# A helical minibinder against a DUF177 domain-containing protein

The starting design is an 88-residue minibinder that lays its third and fourth helices across the strands of its target, a DUF177 domain-containing protein from Pseudomonadota.

Target sequence: MIRMPLTLASWETSGFERTFKEEAATIDPELLPLQQGLSHSDHALGDDLEFVLFDAREEEGRLQIRAGIFYRGIVAGCSCADDPTPIEPVTEYCEVLLRIHRPDGSTEIELL

Starting design: DKELENIFMKVVNMSEEEMLEFLRKRVEKELLGDEDMYDAYRWLFKRYKEFYKREHSERSRRRALRRHVRILRRLIRGYREKMAKKNQ

Co-folded model of the target and the binder:
């Protein structure tokens, strides 16, 4: 269950963008659609994330936030014996829509 | 896209301090000093620079360059959409 009550409470305040980025950084990465969003690798890593806020609006009693997520992934090797190079993370990026519901900040995240 | 590639190629030879100053100036000039965009630029360019330093293959360097340029282009498009909505 993802909840973003601080972001919800900060809606229409000057601190909204910073609150969003700070609270989003606390989301368990396994609950983000990072694996589904991979374009260049096979396994998503959740230990080095950066969020970018593109749009936030209130529609139908909920906040809808469009954001980008920078992260990393790893490419699955076929055989370790043939390639002794360490597995190095590669850059990944996806965009998401977050829907934050009143009153408790229950949040759904959809990959765009 | 050649312009975006050139930006990445400039930063690989910079120190980290030089890169951060260069990116700050670019965001101030082209993106109205948007702090989210500066954070994103810093993250993205730092990752390419790190990859470039460890990678010896020009094919792999070029593939990574294309990947980072594609991501930067998507990032810039998101910024443009953000600014267009502010003008509504």
């Amino acid at each position: 269950m993802i909840r973003m009550p601080l972001t919800l409470a900060s809606w229409e305040t000057s601190g909204f963008e910073r609150t969003f980025k700070e609270e989003a950084a606390t989301i368990d990465p396994e609950l983000l659609p990072l694996q589904q969003g991979l374009s260049h690798s096979d396994h998503a890593l959740g230990d080095d994330l950066e969020f970018v806020l593109f749009d936030a609006r209130e529609e139908e009693g909920r906040l809808q936030i469009r954001a980008g997520i920078f992260y990393r992934g790893i490419v699955a090797g076929c055989s370790c014996a043939d390639d002794p190079t360490p597995i190095e993370p590669v850059t990944e990026y996806c965009e998401v829509l977050l829907r934050i519901h009143r009153p408790d900040g229950s949040t759904e995240i959809e990959l765009l | 896209d050649k312009e975006l590639e050139n930006i990445f190629m400039k930063v690989v030879n910079m120190s980290e301090e030089e890169m951060l100053e260069f990116l700050r100036k670019r965001v101030e000039k082209e993106l109205l000093g948007d702090e989210d965009m500066y954070d994103a630029y810093r993250w993205l360019f730092k990752r390419y620079k790190e990859f470039y330093k460890r990678e010896h293959s020009e094919r792999s360097r070029r593939r990574a360059l294309r990947r980072h340029v594609r991501i930067l282009r998507r990032l810039i498009r998101g910024y443009r959409e953000k600014m267009a909505k502010k003008n509504q």

All structures and outcomes here come from computed predictions, with no affinity measured.

At the centre, binder Ala40, Trp43, Leu44, Ile71 and Leu75 gather around target Phe70. Salt bridges surround this hydrophobic patch, joining binder Asp36 and Asp39 to target Lys21, binder Arg47 to target Asp48, and binder Arg54 to target Glu88. Each round mutates the best binder so far, called the parent sequence, and only an improvement replaces it.

## Round 1: W43F and L75F

The mutations W43F and L75F are together predicted to be severely damaging. In helix 3, Trp43 hydrogen-bonds to target Asp48 and spreads over Glu50, Phe70, Tyr71, Arg72 and Thr91. Phenylalanine keeps only Glu50 and Phe70. In helix 4, Phe75 adds target Tyr93 to leucine's contacts, while binder Asp36 loses its hydrogen bond to the target backbone. Either the smaller ring at 43 or the added bulk at 75 could be responsible.

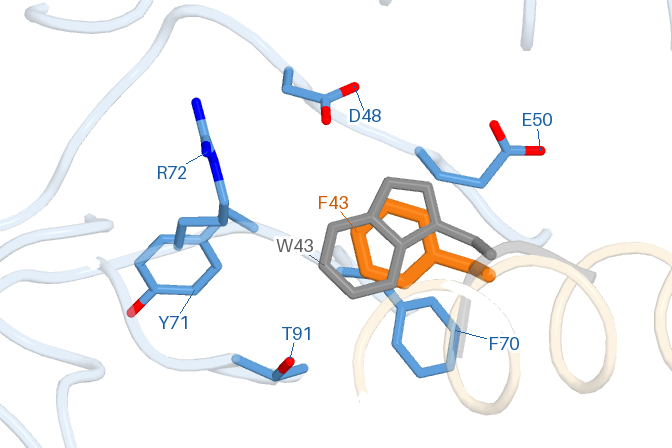
W43F beside target Asp48, Glu50, Phe70 and Thr91, with the old side chain gray, the new one orange and target residues blue. Each close-up shows one of several predicted models, with close polar atoms joined by dashes; the text counts only contacts that most of the models share.

## Round 2: D39L and E81Q

With D39L and E81Q, the design is expected to be a much weaker binder. Both mutations remove a salt bridge, from Asp39 to target Lys21 and from Glu81 in helix 4 to target Arg66. Leu39 only grazes the target, and binder Trp43 lets go of target Asp48. Neutral side chains appear to be poor substitutes for these charge pairs, though their separate costs are unknown.

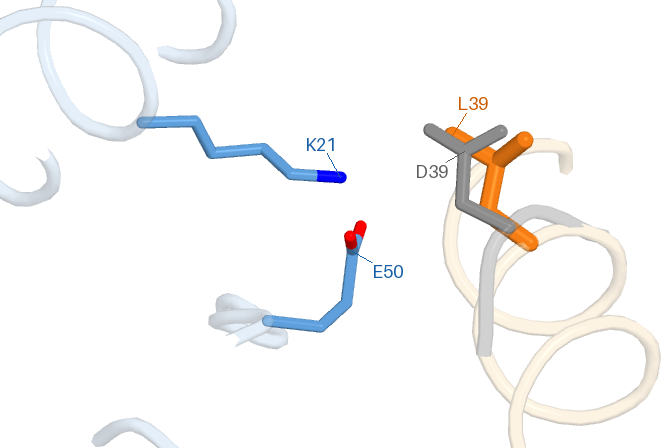
D39L near target Lys21 and Glu50.

## Round 3: R67A and K85T

Combining R67A with K85T is predicted to be highly damaging. In helix 4, Ala67 still meets target His40 but falls short of Val90, and Thr85 trades a salt bridge with target Asp55 for contact with Arg57. The binder shifts, and its Asp36 and Trp43 lose hydrogen bonds. The longer side chains may help hold this pose.

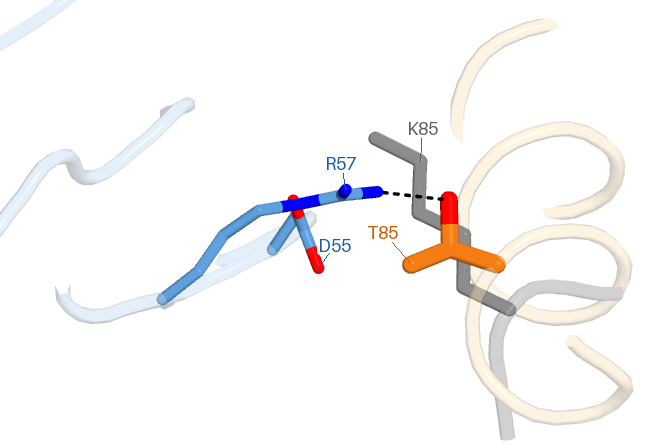
K85T with target Asp55 and Arg57.

## Round 4: W43D and G78W

W43D and G78W are expected to give a far weaker binder. No reliable placement emerges, so the explanation rests on the parent structure. Aspartate would replace a broad ring with a negative charge beside target Asp48 and Glu50. Tryptophan might also crowd the spot where Gly78, in helix 4, skims target Phe54.

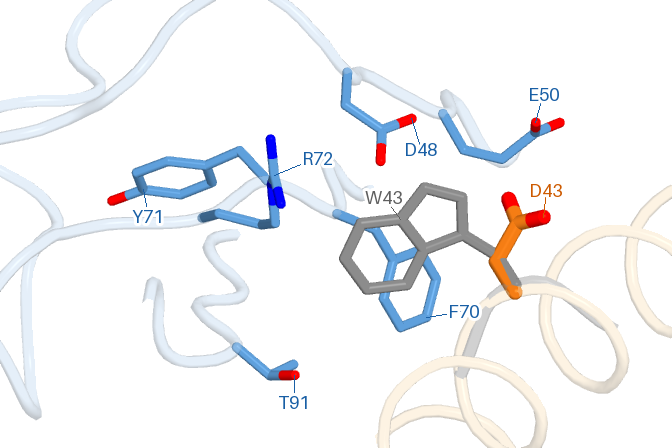
W43D laid onto the parent pose, among target Asp48, Glu50, Phe70 and Arg72.

## Round 5: K29E and F51Y

The pair K29E and F51Y is predicted to be advantageous, and the variant becomes the parent sequence. Phe51 in helix 3 has no lasting target contact, whereas tyrosine rests against target Glu88. Binder His56 gains a hydrogen bond to the same glutamate. A hydroxylated ring plausibly suits this acidic loop. Position 29 in helix 2 stays off the interface, but an indirect contribution remains possible.

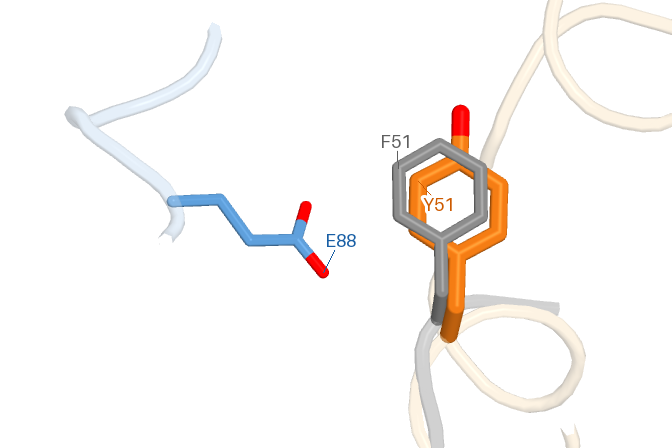
F51Y beside target Glu88.

## Round 6: D36N and G78R

D36N and G78R are predicted to be tolerated, with no clear gain, so neither is kept. Asn36 replaces the salt bridge to target Lys21 with hydrogen bonds to Lys21 and Glu17, relieving a close approach of negative charges. Arg78 lies against target Phe54 and, along with binder Arg74, pairs with target Glu95. Losses elsewhere, including the bridge from binder Glu81 to target Arg66, may offset these gains.

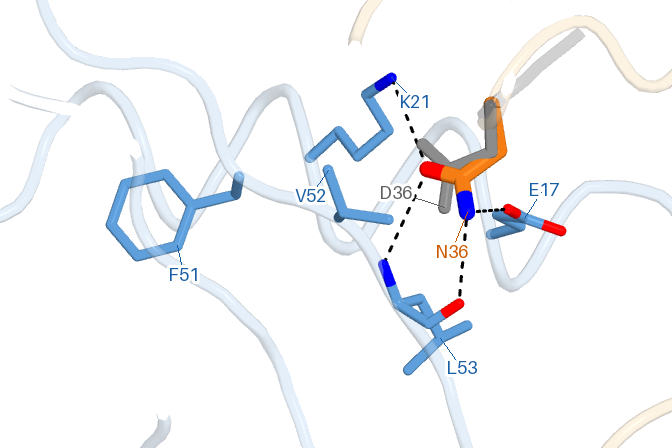
D36N among target Glu17, Lys21, Val52 and Leu53.

## Round 7: H56S and R70P

A much weaker binder is expected from H56S with R70P. In the binder's loop, serine loses the hydrogen bond that His56 makes to target Glu88. Arg70 only brushes target His40, so little direct contact is at stake there. Proline, however, lacks a backbone amide hydrogen and may distort helix 4, where neighbouring Ile71 loses contact with target Thr91.

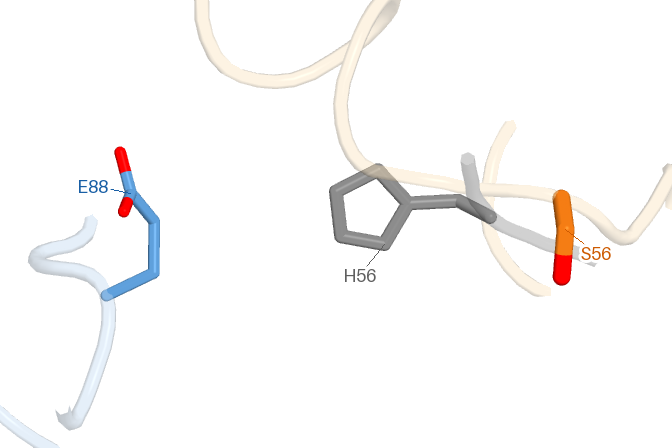
H56S next to target Glu88.

## Round 8: R74Y and G78V

Introducing R74Y and G78V is predicted to be very damaging. Locally the contacts grow: Tyr74 keeps target Tyr93, adds Phe54 and hydrogen-bonds to Glu95, while Val78 settles against target Phe54. In helix 3, however, Leu44 leaves target Phe70 and Trp43 loses packing against target Asp48. Gains along one helix may come at the expense of seating the other.

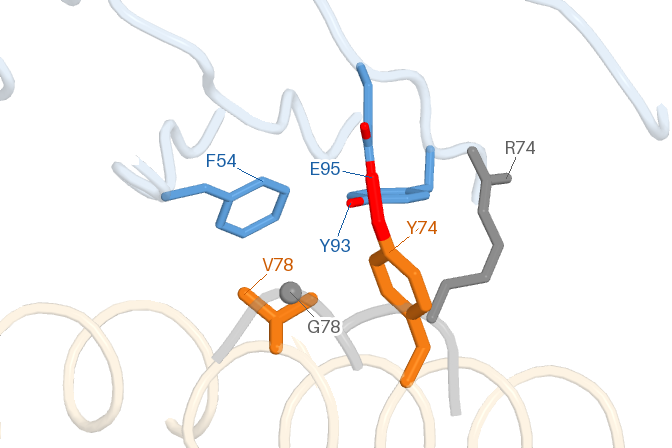
R74Y and G78V against target Phe54, Tyr93 and Glu95.

## Round 9: H68M and L75W

The variant carrying H68M and L75W is expected to be a far weaker binder. Its position on the target is uncertain. In helix 4, methionine cannot reproduce the hydrogen bonding of His68 with target Thr91, and tryptophan may be too large for the space Leu75 fills against target Val52, Phe54 and Phe70.

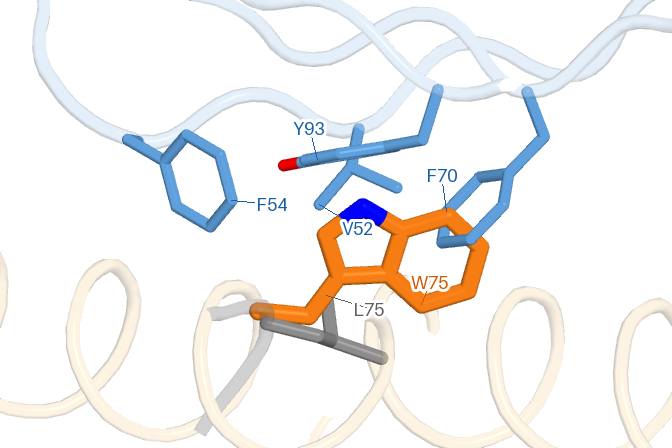
L75W superimposed on the parent pose, with target Val52, Phe54, Phe70 and Tyr93.

## Round 10: A40I and E81Q

Together, A40I and E81Q are predicted to be severely damaging. The complex cannot be modelled with confidence. Ala40 sits directly against target Phe70, where a branched side chain might push helix 3 away. Gln81 also gives up the charge that pairs with target Arg66, as in round 2, so crowding need not be the whole explanation.

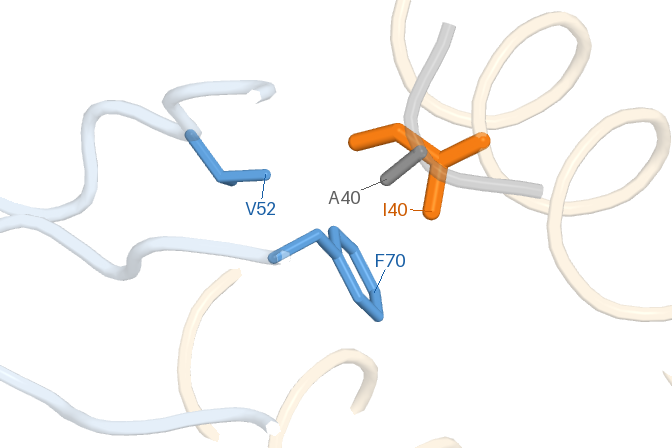
A40I beside target Val52 and Phe70.

## Round 11: D39E and R74S

D39E with R74S is expected to produce a much weaker binder. Again there is no dependable bound structure. Glutamate retains the charge of Asp39, but its extra length could upset the bridge to target Lys21 or bring it nearer target Glu50. Serine is probably too short to cover target Tyr93 as Arg74 does.

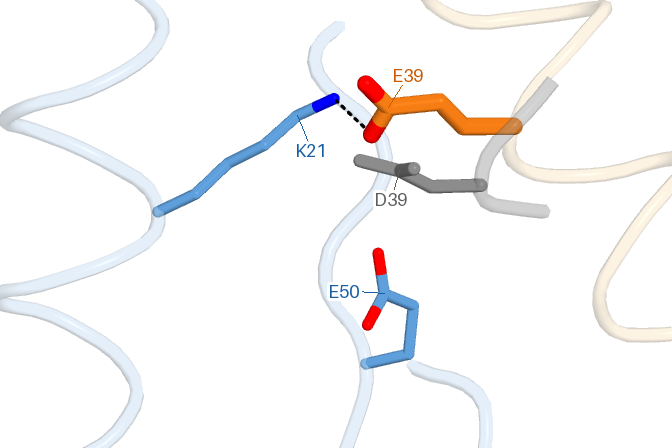
D39E with target Lys21 and Glu50.

## Round 12: W43L and Y51W

W43L and Y51W are predicted to be advantageous, and both enter the parent sequence. Leu43 retains only target Glu50 and Phe70 from tryptophan's footprint, and Trp51 leaves target Glu88 to graze Pro89. These local losses do not explain the gain.

The binder as a whole moves. Its Asp36 exchanges target Lys21 and Leu53 for Phe54, its Ala40 meets target Val52, and its Arg47 now bridges to both Asp48 and Glu50 of the target. Leucine may permit a better seating of helix 3. Phenylalanine touches the same residues in round 1, but has a different shape and a different accompanying mutation.

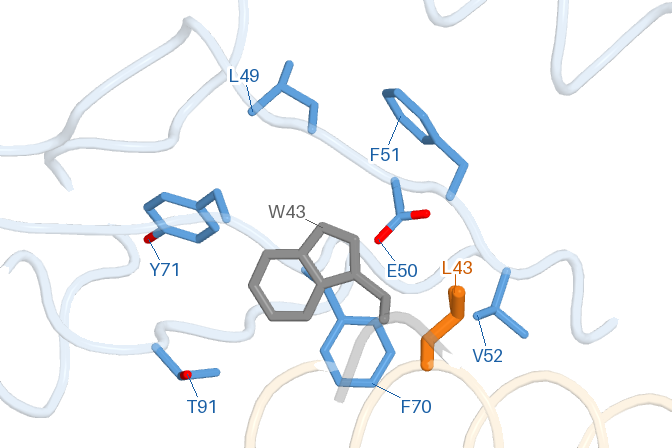
W43L among target Glu50, Val52, Phe70 and Thr91.

## Round 13: L43W and E55L

Restoring tryptophan through L43W, alongside E55L, is predicted to be highly damaging. Trp43 adds contact with target Thr91, but the binder moves again: Asp36 and Ala40 leave target Phe54, and binder Arg47 loses its hydrogen bond to the backbone of target Asp48. Loop position 55 goes from no lasting contact to a faint one with target Asp83. The large ring may disturb the new seating, although the lost charge could also matter.

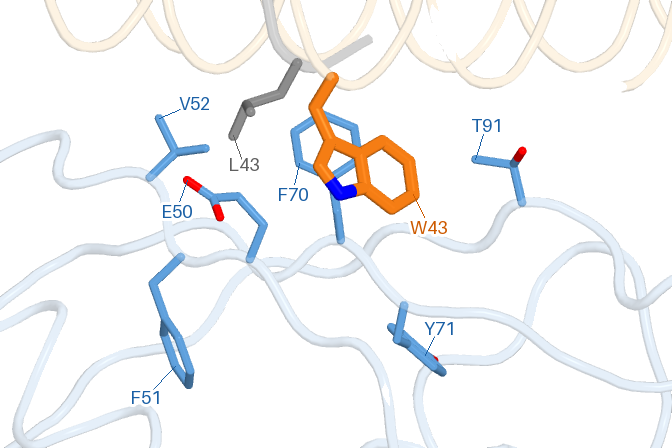
L43W near target Glu50, Phe70 and Thr91.

## Round 14: W51Y and K85R

The mutations W51Y and K85R are predicted to be tolerated, leaving the parent sequence in place. Tyr51 recovers contact with target Glu88. Arg85 approaches the like charge of target Arg66, where lysine has no steady partner. Unless these effects cancel, either ring serves at 51, which suggests that Leu43 matters more in round 12.

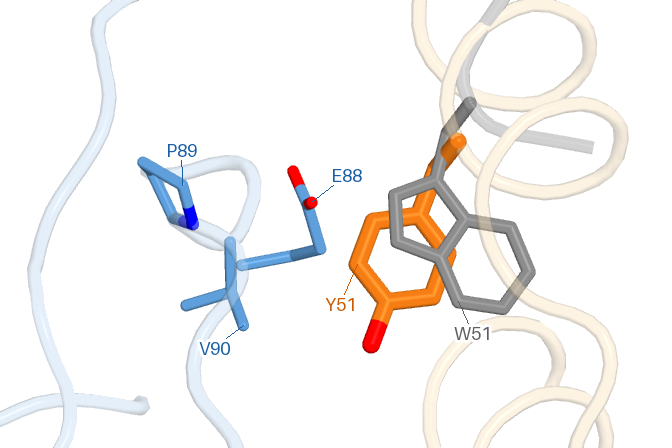
W51Y beside target Glu88, Pro89 and Val90.

## Round 15: I7M and L43W

With I7M and L43W, the design is expected to be a weaker binder. Position 7 in helix 1 has no lasting target contact before or after. Trp43 regains its entire original footprint, including the hydrogen bond to target Asp48, but the pose changes and binder Ala40 leaves target Val52. A richly connected side chain can apparently favor a poorer overall arrangement, though an indirect effect of Met7 is not excluded.

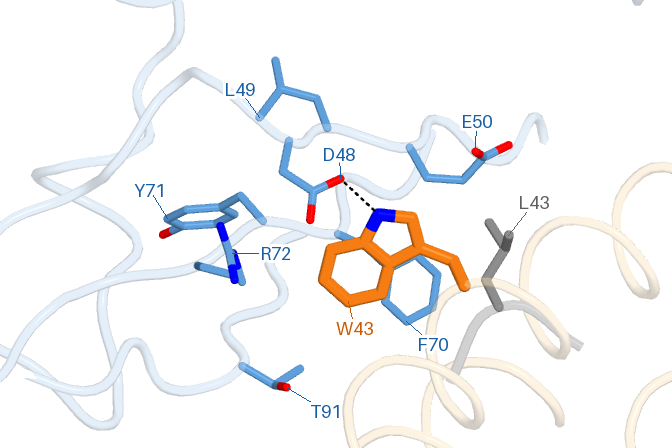
L43W with target Asp48, Glu50, Phe70, Tyr71, Arg72 and Thr91.

## Round 16: L43G and R47E

L43G combined with R47E is predicted to be very damaging. Glycine abandons target Glu50 and Phe70 and may loosen helix 3. Reversing the charge at 47 removes the salt bridges to target Asp48 and Glu50, and the new glutamate hydrogen-bonds to target Thr91 in a displaced pose. Both lost packing and repulsion from the acidic patch are plausible causes.

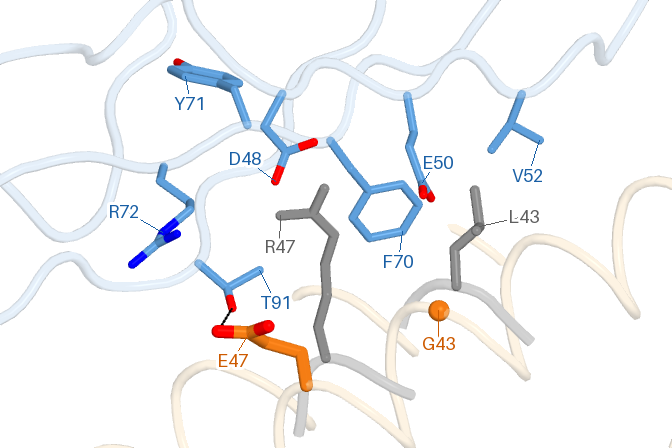
R47E and L43G among target Asp48, Glu50, Phe70 and Thr91.

## Round 17: D36W and R47K

D36W and R47K are expected to make a much weaker binder. Trp36 extends from target Phe54 onto Leu53 and Asp55 and hydrogen-bonds to Glu17. Lys47 keeps target Glu50 and Phe70 but loses both the salt bridge and the backbone hydrogen bond to Asp48. Arginine's broad guanidinium may span this patch better than a lysine amine, although the bulk at 36 could share the blame.

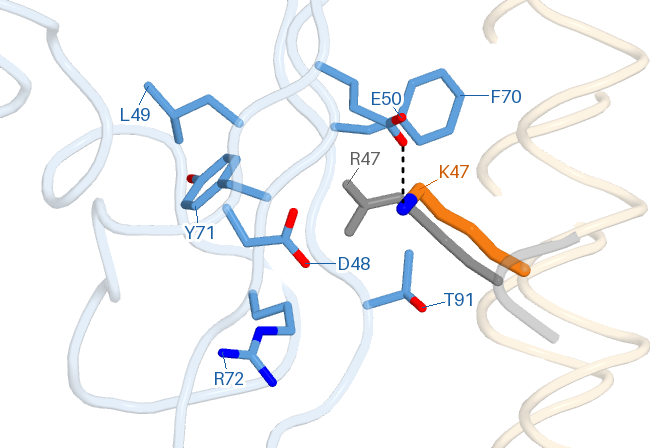
R47K beside target Asp48, Glu50 and Phe70.

## The resulting design and what the target favors

The best design comes from round 12 and differs from the start by K29E, W43L and F51W. It is expected to be a much stronger binder than the starting design, and its interface is modelled with confidence.

Final sequence: DKELENIFMKVVNMSEEEMLEFLRKRVEEELLGDEDMYDAYRLLFKRYKEWYKREHSERSRRRALRRHVRILRRLIRGYREKMAKKNQ

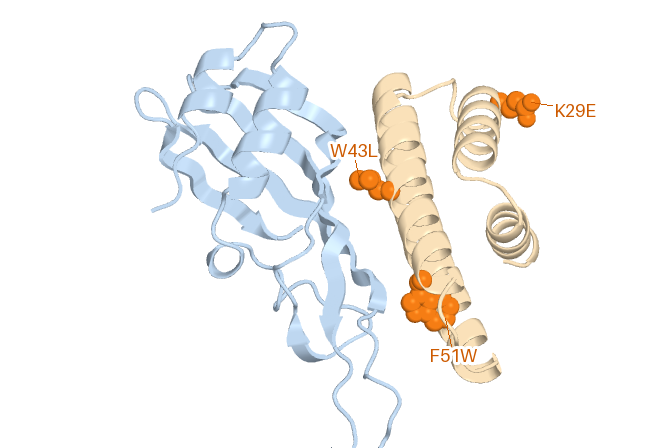
The final complex, with the target pale blue, the binder pale orange and side chains that differ from the start as orange spheres.

Because mutations come in pairs, preferences at single positions are inferences. At the centre, the predictions favor small or medium aliphatic side chains: binder Ala40 against target Val52 and Phe54, binder Leu43 and Leu44 against target Phe70, and binder Ile71 and Leu75 against target Tyr93.

Around that core they favor matched polar groups. These are arginine at binder position 47 for target Asp48 and Glu50, aspartate at 39 for target Lys21, histidine at 68 for target Thr91, and binder Arg54 and His56 for target Glu88. Long side chains at binder positions 67 and 74 reach target Val90 and Tyr93, respectively, and either tyrosine or tryptophan appears acceptable at 51.

The predictions disfavor variants that enlarge binder positions 40 or 75, put glycine or aspartate at 43, return tryptophan there, replace Arg47, or introduce proline into helix 4. Overall, they favor side chains that let both helices settle on the target together, even when a larger residue would touch more of it.